# An antibody Fv against a DUF2188 protein, substitution by substitution

Our starting design was an antibody Fv that sat against the strands and neighbouring loops of a DUF2188 domain-containing protein from Sphingomonadaceae. Every verdict on binding here came from a prediction, as did every structure; nothing was measured.

The target: MPTSRNDFHVFRRGLEWAVSLHGVALDVFASQKAALNRAIDAAHQIGMQGSEAQVLLIESNSSPRPQWVFGHHPYPPTA

The starting Fv: VH: QVQLVQSGAEVKKPGASVKVSCKAFGYILTRYFTHWVRQAPGQGLEWVGWIKKGSGNTNYAQKFQGRVTMTRDTSISTAYMELSRLRSDDTAVYYCARSIRGLPDIAIWGQGTMVTVSS VL: DIQMTQSPSSVSASVGDRVTIACRASESVDIDLNWYQQRPGKAPQLLIYAAVILYSGVPSRFSGSGSGTDFTLTINSLQPEDFATYYCQQNYGLPFTFGGGTKLEIK

Modelled complex:
């Protein structure tokens, strides 16, 4: 089975926020909002190309939670 | 293609120094943290210190402070760790390792360099 | 220094089994917890970072969970190549510290 879904992970590292895809870190930001927006932009681009994509936030004490899913949530995201 | 190639095994007497090299292939040293981690025979892993991406500033575990120096020469893509005033309990395999891009997390390891300290 | 305690120190299991390895930190490390695999005679390899994210190329039978002080590595459907020693490592505070390791032996 191909690992066909594109799950962008957004998570904290010290004072910064990182975005990764397929286990590879893409970028690091000073705020959670900036990291989420970057991840959503990237997920949207992949979704417009016909692939499944979503953005997951990693937090303490829980499994990763969807924050944005292509085809299910508006783009650009509402505040 | 990303690879770290370390210098060969060393046998040293107590009181000597050792300098281990770590040549990086397939990436730019200054874009990543470079770590040094050691493992005594049959034992677990112990972080020695790092050179940070960008600035090249270092931090060492307290037990090595004053005895270890970590440097890099970006013109030949090589990192170094020098450990002085060696003692028998410094006998270990010393690994250099590269971080994940943009993060401090250790990801890619060299093959290790055995340093043996004995009389 | 943040001390990392792994349990069990060794485990023997059969191919196809589910294996769970625990790691406890002496104080909260949030999600700043990595798992490494070390096969005999080889350098360690990164399996999981940020407690739960599989590193590129790592088989999906590996998974991580936990946050704060208590973390778990799970291997589903154990394979012969999974014979190795596993280490957790915190990168929340300097110096970075590793757990004592868990040796996984395949029956």
């Amino acid at each position: 089975m191909p690992t066909s879904r594109n799950d962008f992970h957004v998570f904290r590292r010290g004072l910064e926020w990182a975005v990764s895809l397929h286990g590879v870190a893409l970028d690091v930001f000073a705020s959670q909002k900036a990291a989420l927006n970057r991840a959503i932009d990237a997920a949207h681009q992949i979704g417009m190309q016909g692939s499944e994509a979503q953005v997951l936030l990693i937090e303490s004490n829980s499994s990763p939670r969807p924050q944005w899913v292509f085809g299910h949530h508006p783009y650009p995201p509402t505040a | 293609q990303v690879q770290l190639v370390q210098s060969g095994a060393e046998v040293k007497k107590p009181g000597a120094s050792v300098k281990v090299s770590c040549k990086a292939f397939g990436y730019i040293l200054t874009r990543y943290f470079t770590h040094w981690v050691r493992q005594a025979p049959g034992q677990g892993l112990e972080w020695v210190g790092w050179i940070k991406k960008g600035s090249g500033n270092t931090n060492y575990a307290q037990k090595f402070q004053g005895r270890v120096t970590m440097t890099r020469d970006t013109s030949i893509s090589t990192a170094y760790m020098e450990l002085s005033r060696l003692r028998s309990d410094d006998t270990a395999v010393y690994y250099c390792a590269r971080s994940i891009r943009g993060l401090p997390d250790i990801a890619i390891w060299g093959q290790g360099t055995m340093v043996t300290v004995s009389s | 220094d943040i001390q990392m305690t792994q349990s069990p120190s060794s485990v023997s299991a059969s191919v196809g089994d589910r294996v769970t390895i625990a790691c406890r930190a002496s104080e909260s490390v949030d999600i700043d917890l990595n798992w490494y695999q070390q096969r005999p005679g080889k350098a360690p390899q990164l399996l999981i970072y940020a407690a739960v994210i599989l590193y590129s190329g790592v088989p999906s039978r590996f998974s991580g969970s936990g946050s704060g002080t208590d973390f778990t590595l799970t291997i589903n459907s154990l394979q012969p190549e999974d014979f190795a020693t596993y280490y957790c490592q915190q990168n929340y505070g300097l110096p970075f510290t590793f757990g004592g390791g868990t040796k996984l032996e395949i029956k």

Let's walk across that interface, numbering sequentially along each chain. From CDR-H3, heavy L103 rested on target F11, R13 and A25, while heavy D105 formed a salt bridge with target R13. CDR-L1 brought more acids: light D30 paired with target R12, and light D32 with target R12 and R13.

Light Y49, A50 and I53 gathered around target F11, and light V52 and I53 lay against target I58. From the framework, light S67 met target S60 and hydrogen-bonded to the backbone of target N61.

## Heavy I100M + light N91E

The first variant combined heavy I100M in CDR-H3 with light N91E in CDR-L3, and the predicted effect was strongly positive. Where isoleucine had only grazed target A25, the longer methionine settled against it. Glutamate turned a marginal contact with target R13 into a salt bridge, and heavy L103 gained contact with target A18 and V28. This variant alone could not divide the credit, and both substitutions went forward in the current lead.

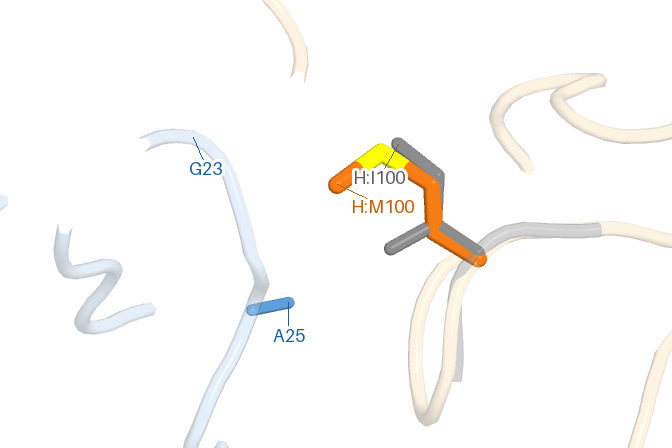
Heavy I100M beside target G23 and A25, with the old side chain in gray, the new one in orange and target residues in blue. In every panel, a dashed line is a polar contact in that particular model; the text counts only contacts that most of the models share.

## Light Y49S

In the framework just before CDR-L2, light Y49S had a strongly negative predicted effect. Consider what the tyrosine had been doing: it lay against target F11 and G23, and hydrogen-bonded to target S20 and the G23 backbone. Serine held no lasting contact. It still offered a hydroxyl, but presumably on far too short a side chain.

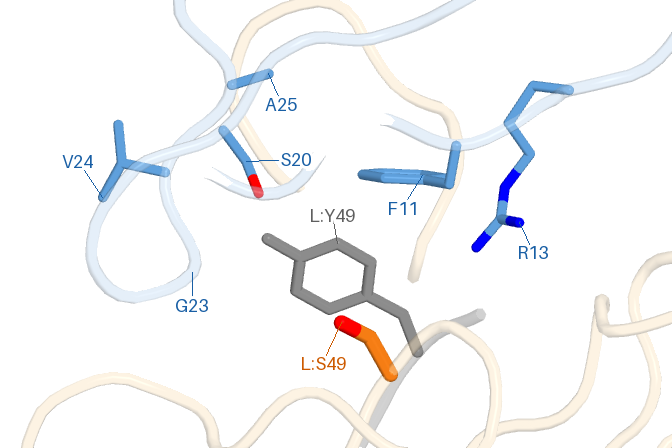
Light Y49S with target F11, S20, G23 and their neighbours.

## Light A50L

For light A50L, in CDR-L2, the predicted effect was strongly negative. Alanine had sat against target F11, whereas the leucine variant could not be placed reliably on the target. That left no new contacts to inspect, though we might infer that there was little room beyond a methyl group.

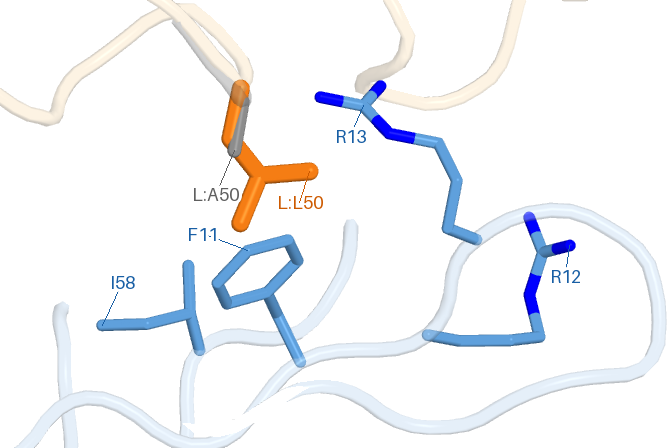
Light A50L near target F11, R12, R13 and I58.

## Light A50D

Light A50D put an acid at the same position, with a strongly negative predicted effect. With target R12 and R13 nearby, you might have expected a welcome for the charge, yet no dependable pose emerged. Burying a carboxylate against the ring of target F11 may have cost more than those arginines could repay.

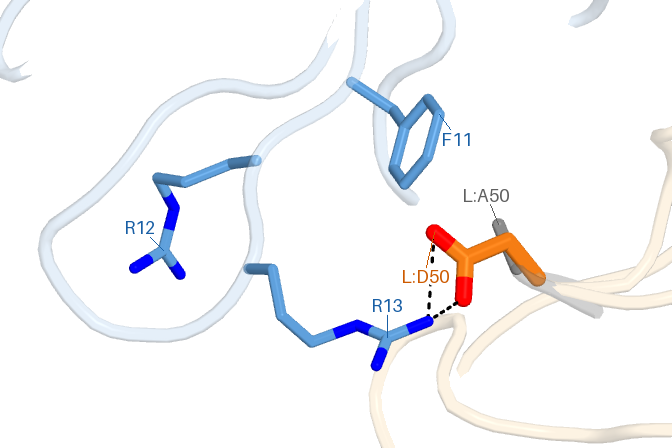
Light A50D near target F11, R12 and R13.

## Heavy D105N + light Y55K

Together, heavy D105N and light Y55K produced a large negative predicted effect. Neutral asparagine lost the salt bridge to target R13 and kept no stable contact, while the lysine in CDR-L2 merely brushed target G23, as tyrosine had. Heavy L103 also came away from target A18 and V28. New contacts with target R13 from heavy P104, light D32 and light E91 did not compensate. The lost salt bridge was the likelier culprit, but neither substitution was tested alone.

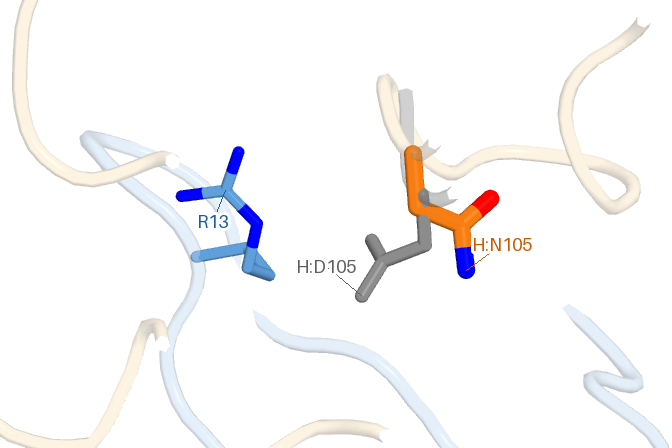
Heavy D105N beside target R13.

## Heavy S99G

The predicted effect of heavy S99G, in CDR-H3, was positive. Neither serine nor glycine kept in touch with the target, but heavy D105 and light E91 now fitted closely against target R13. Glycine permits backbone angles that other residues disfavor, so perhaps it let the loop settle around the arginine. This variant became the current lead.

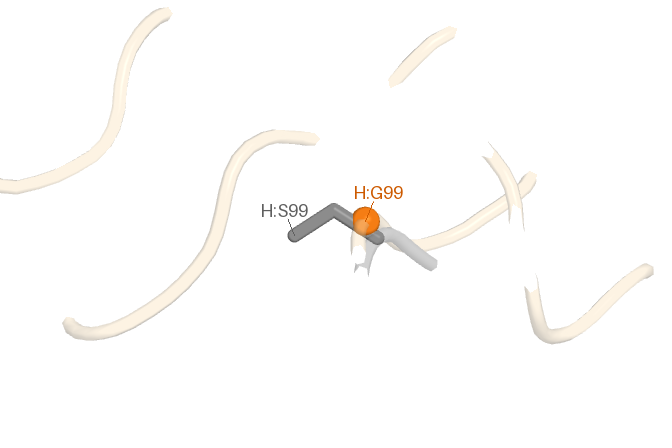
Heavy S99G, with no target residue near enough to draw.

## Heavy F33D

Over in CDR-H1, heavy F33D gave a negative predicted effect. Neither side chain engaged the target, so again we have to look elsewhere. Light E91 lost its salt bridge to target R13, and both it and heavy D105 lost their close fit against that arginine, although light D32 gained one. The phenylalanine may have supported the binding loops from behind.

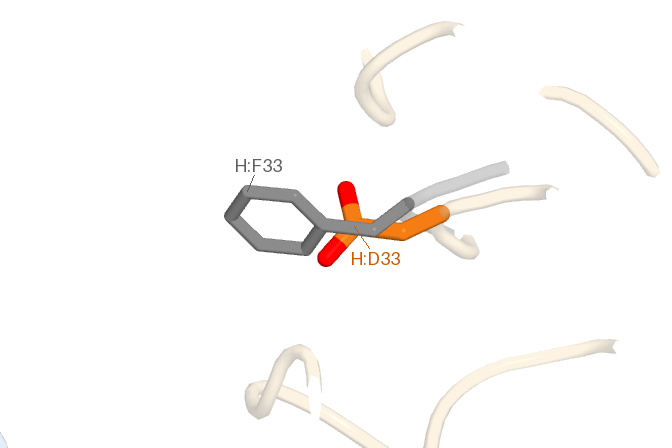
Heavy F33D, with no target residue within drawing range.

## Heavy M100I

Heavy M100I restored the starting isoleucine, and the predicted effect was negative. Both residues rested on target A25, so the local contacts did not explain the difference. Farther off, heavy D105 loosened against target R13, and light I31 against target S60. The reversal did show that methionine contributed in its own right, possibly because its flexible, unbranched chain let the Fv seat better.

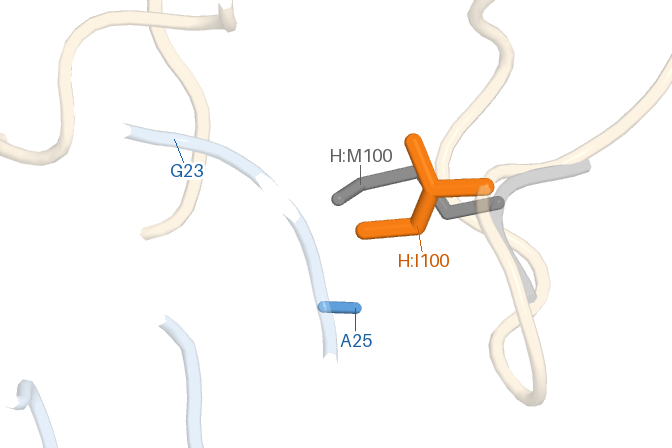
Heavy M100I beside target G23 and A25.

## Heavy D105Q

With heavy D105Q, the predicted effect came out negative. Aspartate had lain against target R13 in a salt bridge; glutamine only skimmed target F11 and R13. Light D32 also lost its salt bridge to that arginine, despite fresh contacts there from heavy P104 and light E91. Like the earlier asparagine variant, this suggested that a neutral amide could not stand in for the charge.

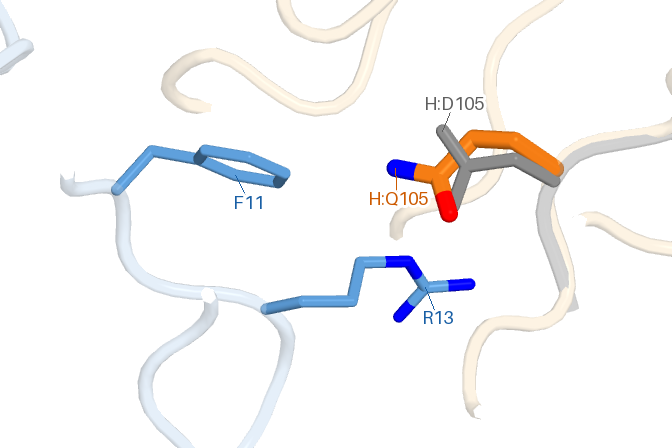
Heavy D105Q with target F11 and R13.

## Light I53Y

A strongly negative predicted effect followed from light I53Y in CDR-L2. Isoleucine had nestled against target H9 and F11, and with tyrosine no trustworthy arrangement of the complex was found. Aromatic neighbours do not guarantee room for another ring, and this one was probably too long and rigid for the space.

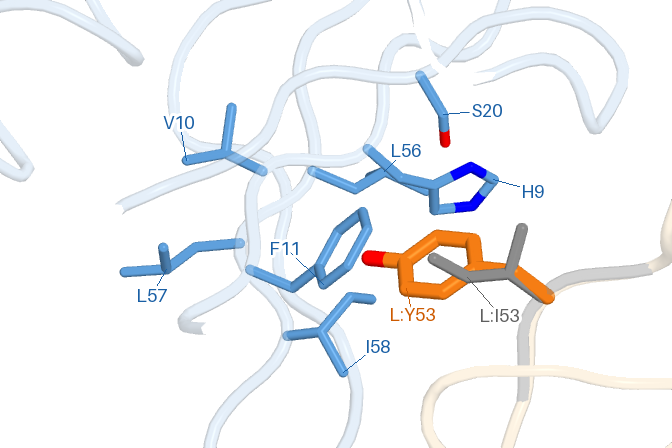
Light I53Y, laid onto the earlier design's pose, among target residues including H9, F11 and I58.

## Heavy R101F

Back in CDR-H3, the predicted effect of heavy R101F was essentially neutral. Arginine had made glancing contact with target A25 and L26, and phenylalanine leaned properly on L26. Notice that an added hydrophobic contact did not automatically improve the prediction. The current lead kept its arginine.

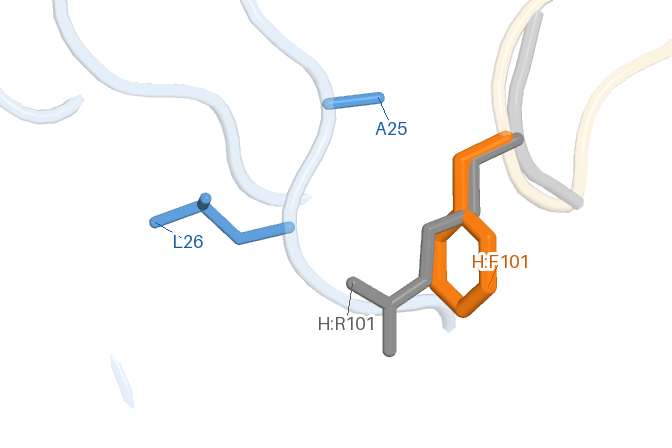
Heavy R101F beside target A25 and L26.

## Heavy G102F

One residue along, heavy G102F had a positive predicted effect. Glycine had scarcely reached target V28, but phenylalanine spread across target A25, L26, D27 and V28, and heavy L103 gained contact with target A25. A broad ring plausibly suited this stretch of strand because it covered surface that glycine had left open. The substitution joined the current lead.

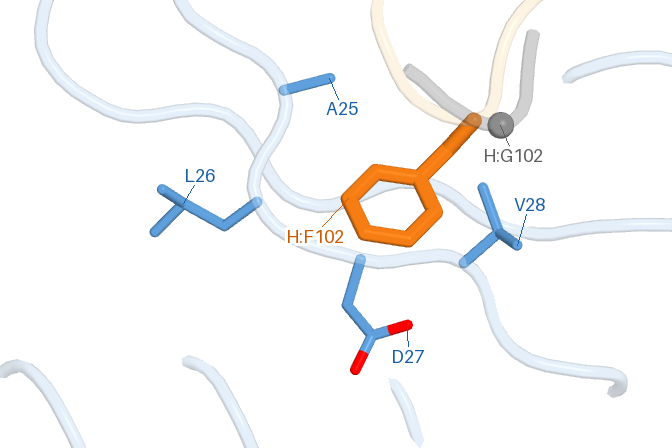
Heavy G102F along target A25, L26, D27 and V28.

## Light A50W

Light A50W introduced the largest side chain of all, and its predicted effect was strongly negative. In place of alanine's fit against target F11, we had no credible pose to examine. Leucine, aspartate and tryptophan differ widely in chemistry but are all larger than alanine, which made crowding the simplest shared explanation.

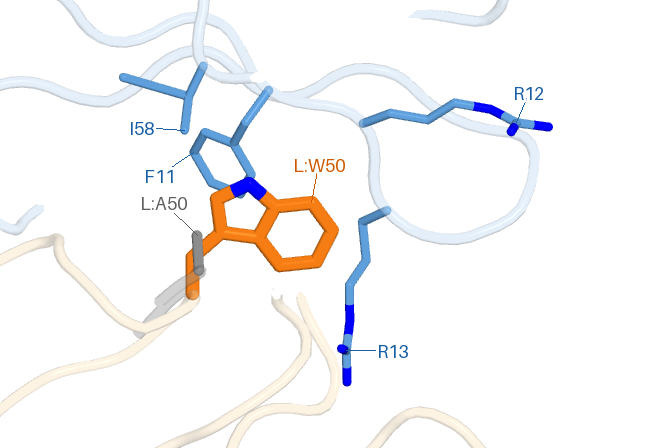
Light A50W near target F11, R12, R13 and I58.

## Light E91N

Returning to the starting asparagine with light E91N was about neutral in its predicted effect. The salt bridge to target R13 gave way to a faint contact, and heavy L103 lost touch with target A18. Why so little consequence? Perhaps heavy D105 and light D32 already satisfied that arginine. Glutamate stayed in the current lead, though it appeared dispensable in this background.

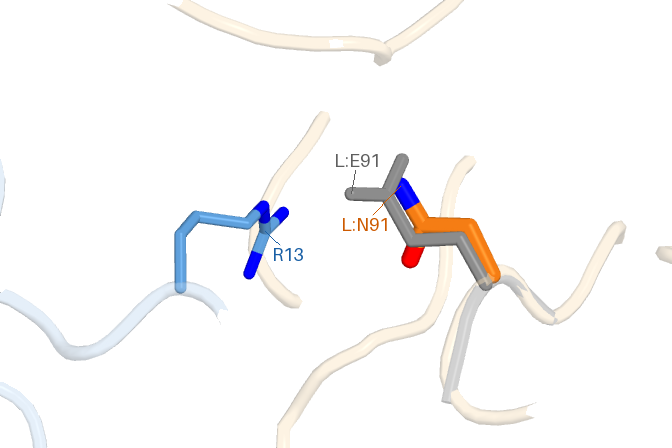
Light E91N beside target R13.

## Light D30I

In CDR-L1, light D30I carried a large negative predicted effect. Isoleucine found a contact with target S60 but gave up the salt bridge to target R12, and light D32 lost its own bridge to that arginine too. The aspartates seemed to hold it cooperatively, in a way that a nonpolar contact could not replace.

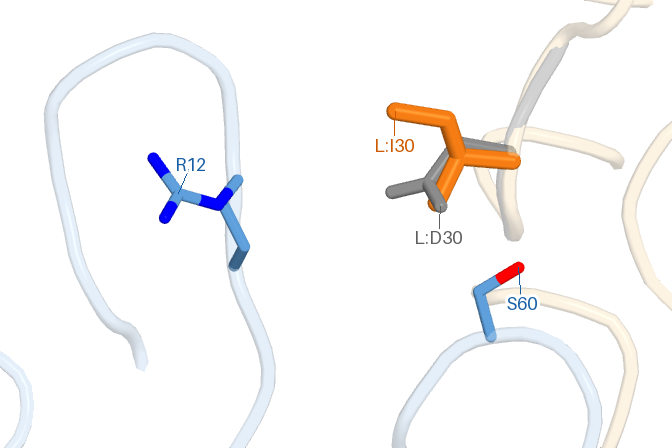
Light D30I with target R12 and S60.

## Light Y49V

The predicted effect was negative for light Y49V. Valine still touched target F11, but lost tyrosine's contact with target G23 and its hydrogen bonds to target S20 and G23. Heavy M100 picked up target V24. The setback was milder than serine's had been on an earlier lead, consistent with a hydrophobic side chain doing part of tyrosine's job.

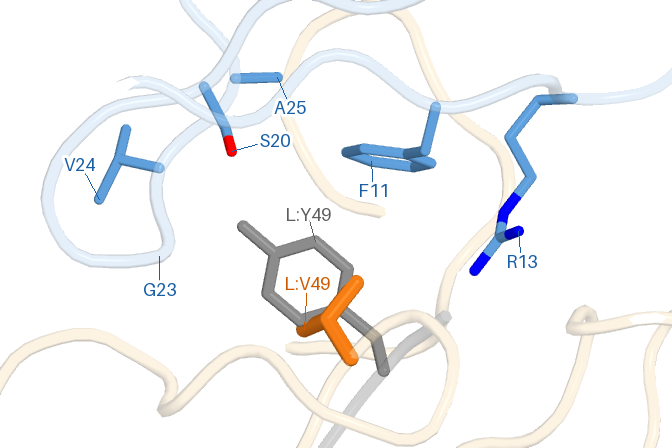
Light Y49V with target F11, S20, G23, V24 and their neighbours.

## Light Y49L + light I53Y

When light Y49L and light I53Y came together, the predicted effect was strongly negative. Both original residues had bordered target F11, with light Y49 also reaching target S20 and G23, and light I53 reaching target H9 and I58. The variant's placement was too uncertain to read. Light I53Y had already done similar harm alone, so we could not tell what leucine contributed.

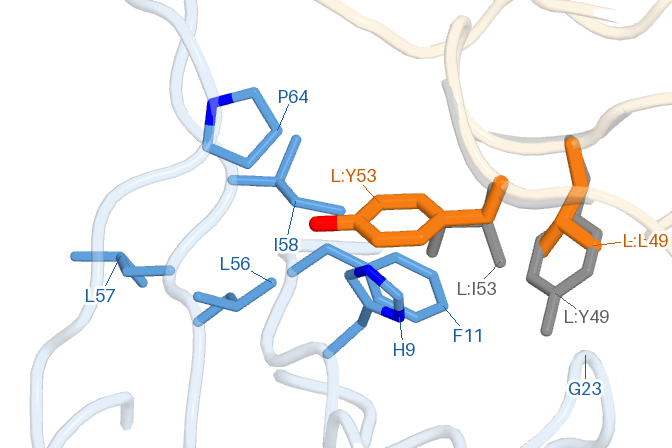
Light Y49L + light I53Y, laid onto the earlier design's pose, with target residues including H9, F11, G23 and I58.

## Light Y49R + light S56I

Pairing light Y49R with light S56I gave a strongly negative predicted effect, and no convincing pose. The serine, in CDR-L2, had only skirted target H22, G23 and V24, whereas the tyrosine had been closely engaged with target F11, S20 and G23. Trading that ring for a flexible, charged chain was the more plausible cause, although the pair left this unproven.

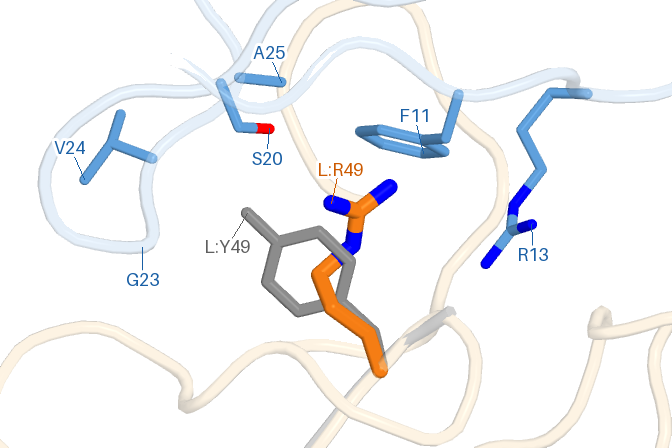
Light Y49R, laid onto the earlier design's pose, with target residues including F11, R13, S20 and G23.

## Heavy S99G + heavy I100M + heavy G102F + light N91E

So where did we end up? The best design overall was the lead established by heavy G102F, which also carried heavy S99G, heavy I100M and light N91E. Against the start, their combined predicted effect was strongly positive, and the interface was modelled with confidence.

The final Fv: VH: QVQLVQSGAEVKKPGASVKVSCKAFGYILTRYFTHWVRQAPGQGLEWVGWIKKGSGNTNYAQKFQGRVTMTRDTSISTAYMELSRLRSDDTAVYYCARGMRFLPDIAIWGQGTMVTVSS VL: DIQMTQSPSSVSASVGDRVTIACRASESVDIDLNWYQQRPGKAPQLLIYAAVILYSGVPSRFSGSGSGTDFTLTINSLQPEDFATYYCQQEYGLPFTFGGGTKLEIK

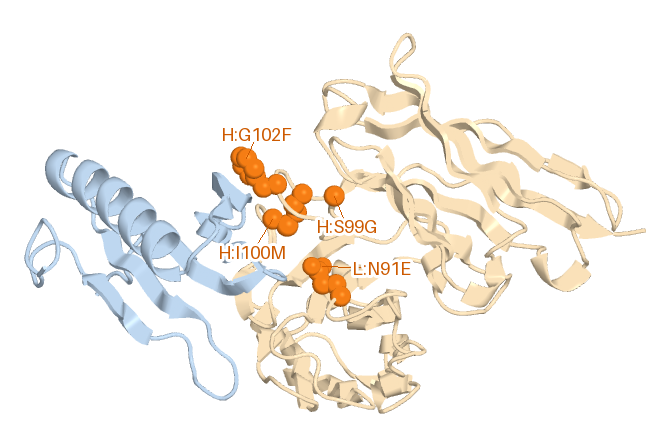
The whole final complex, with the target in pale blue, the binder in pale orange and the side chains that differ from the start as orange spheres.

## What this target wanted from a binder

Let me leave you with what the predictions favored. Around target F11, they favored a close hydrophobic fit: tiny light A50, aliphatic light I53 and heavy L103, and light Y49, whose ring and hydroxyl supplied both packing and hydrogen bonds.

At target R12 and R13, they favored acids. Light D30 and heavy D105 had the clearest support, light D32 bridged the arginines but was never varied, and the acid at light 91 looked optional.

Along target A25 to V28, they favored hydrophobic coverage from CDR-H3, with methionine at heavy 100 and phenylalanine at heavy 102, helped indirectly by glycine at heavy 99. A ring at heavy 101 brought no advantage.

As for what to avoid, the predictions argued against enlarging light A50, putting tyrosine at light 53, replacing light Y49, or removing the charge from light D30 or heavy D105. They also disfavored an acid in place of heavy F33, even though that residue made no lasting contact with the target.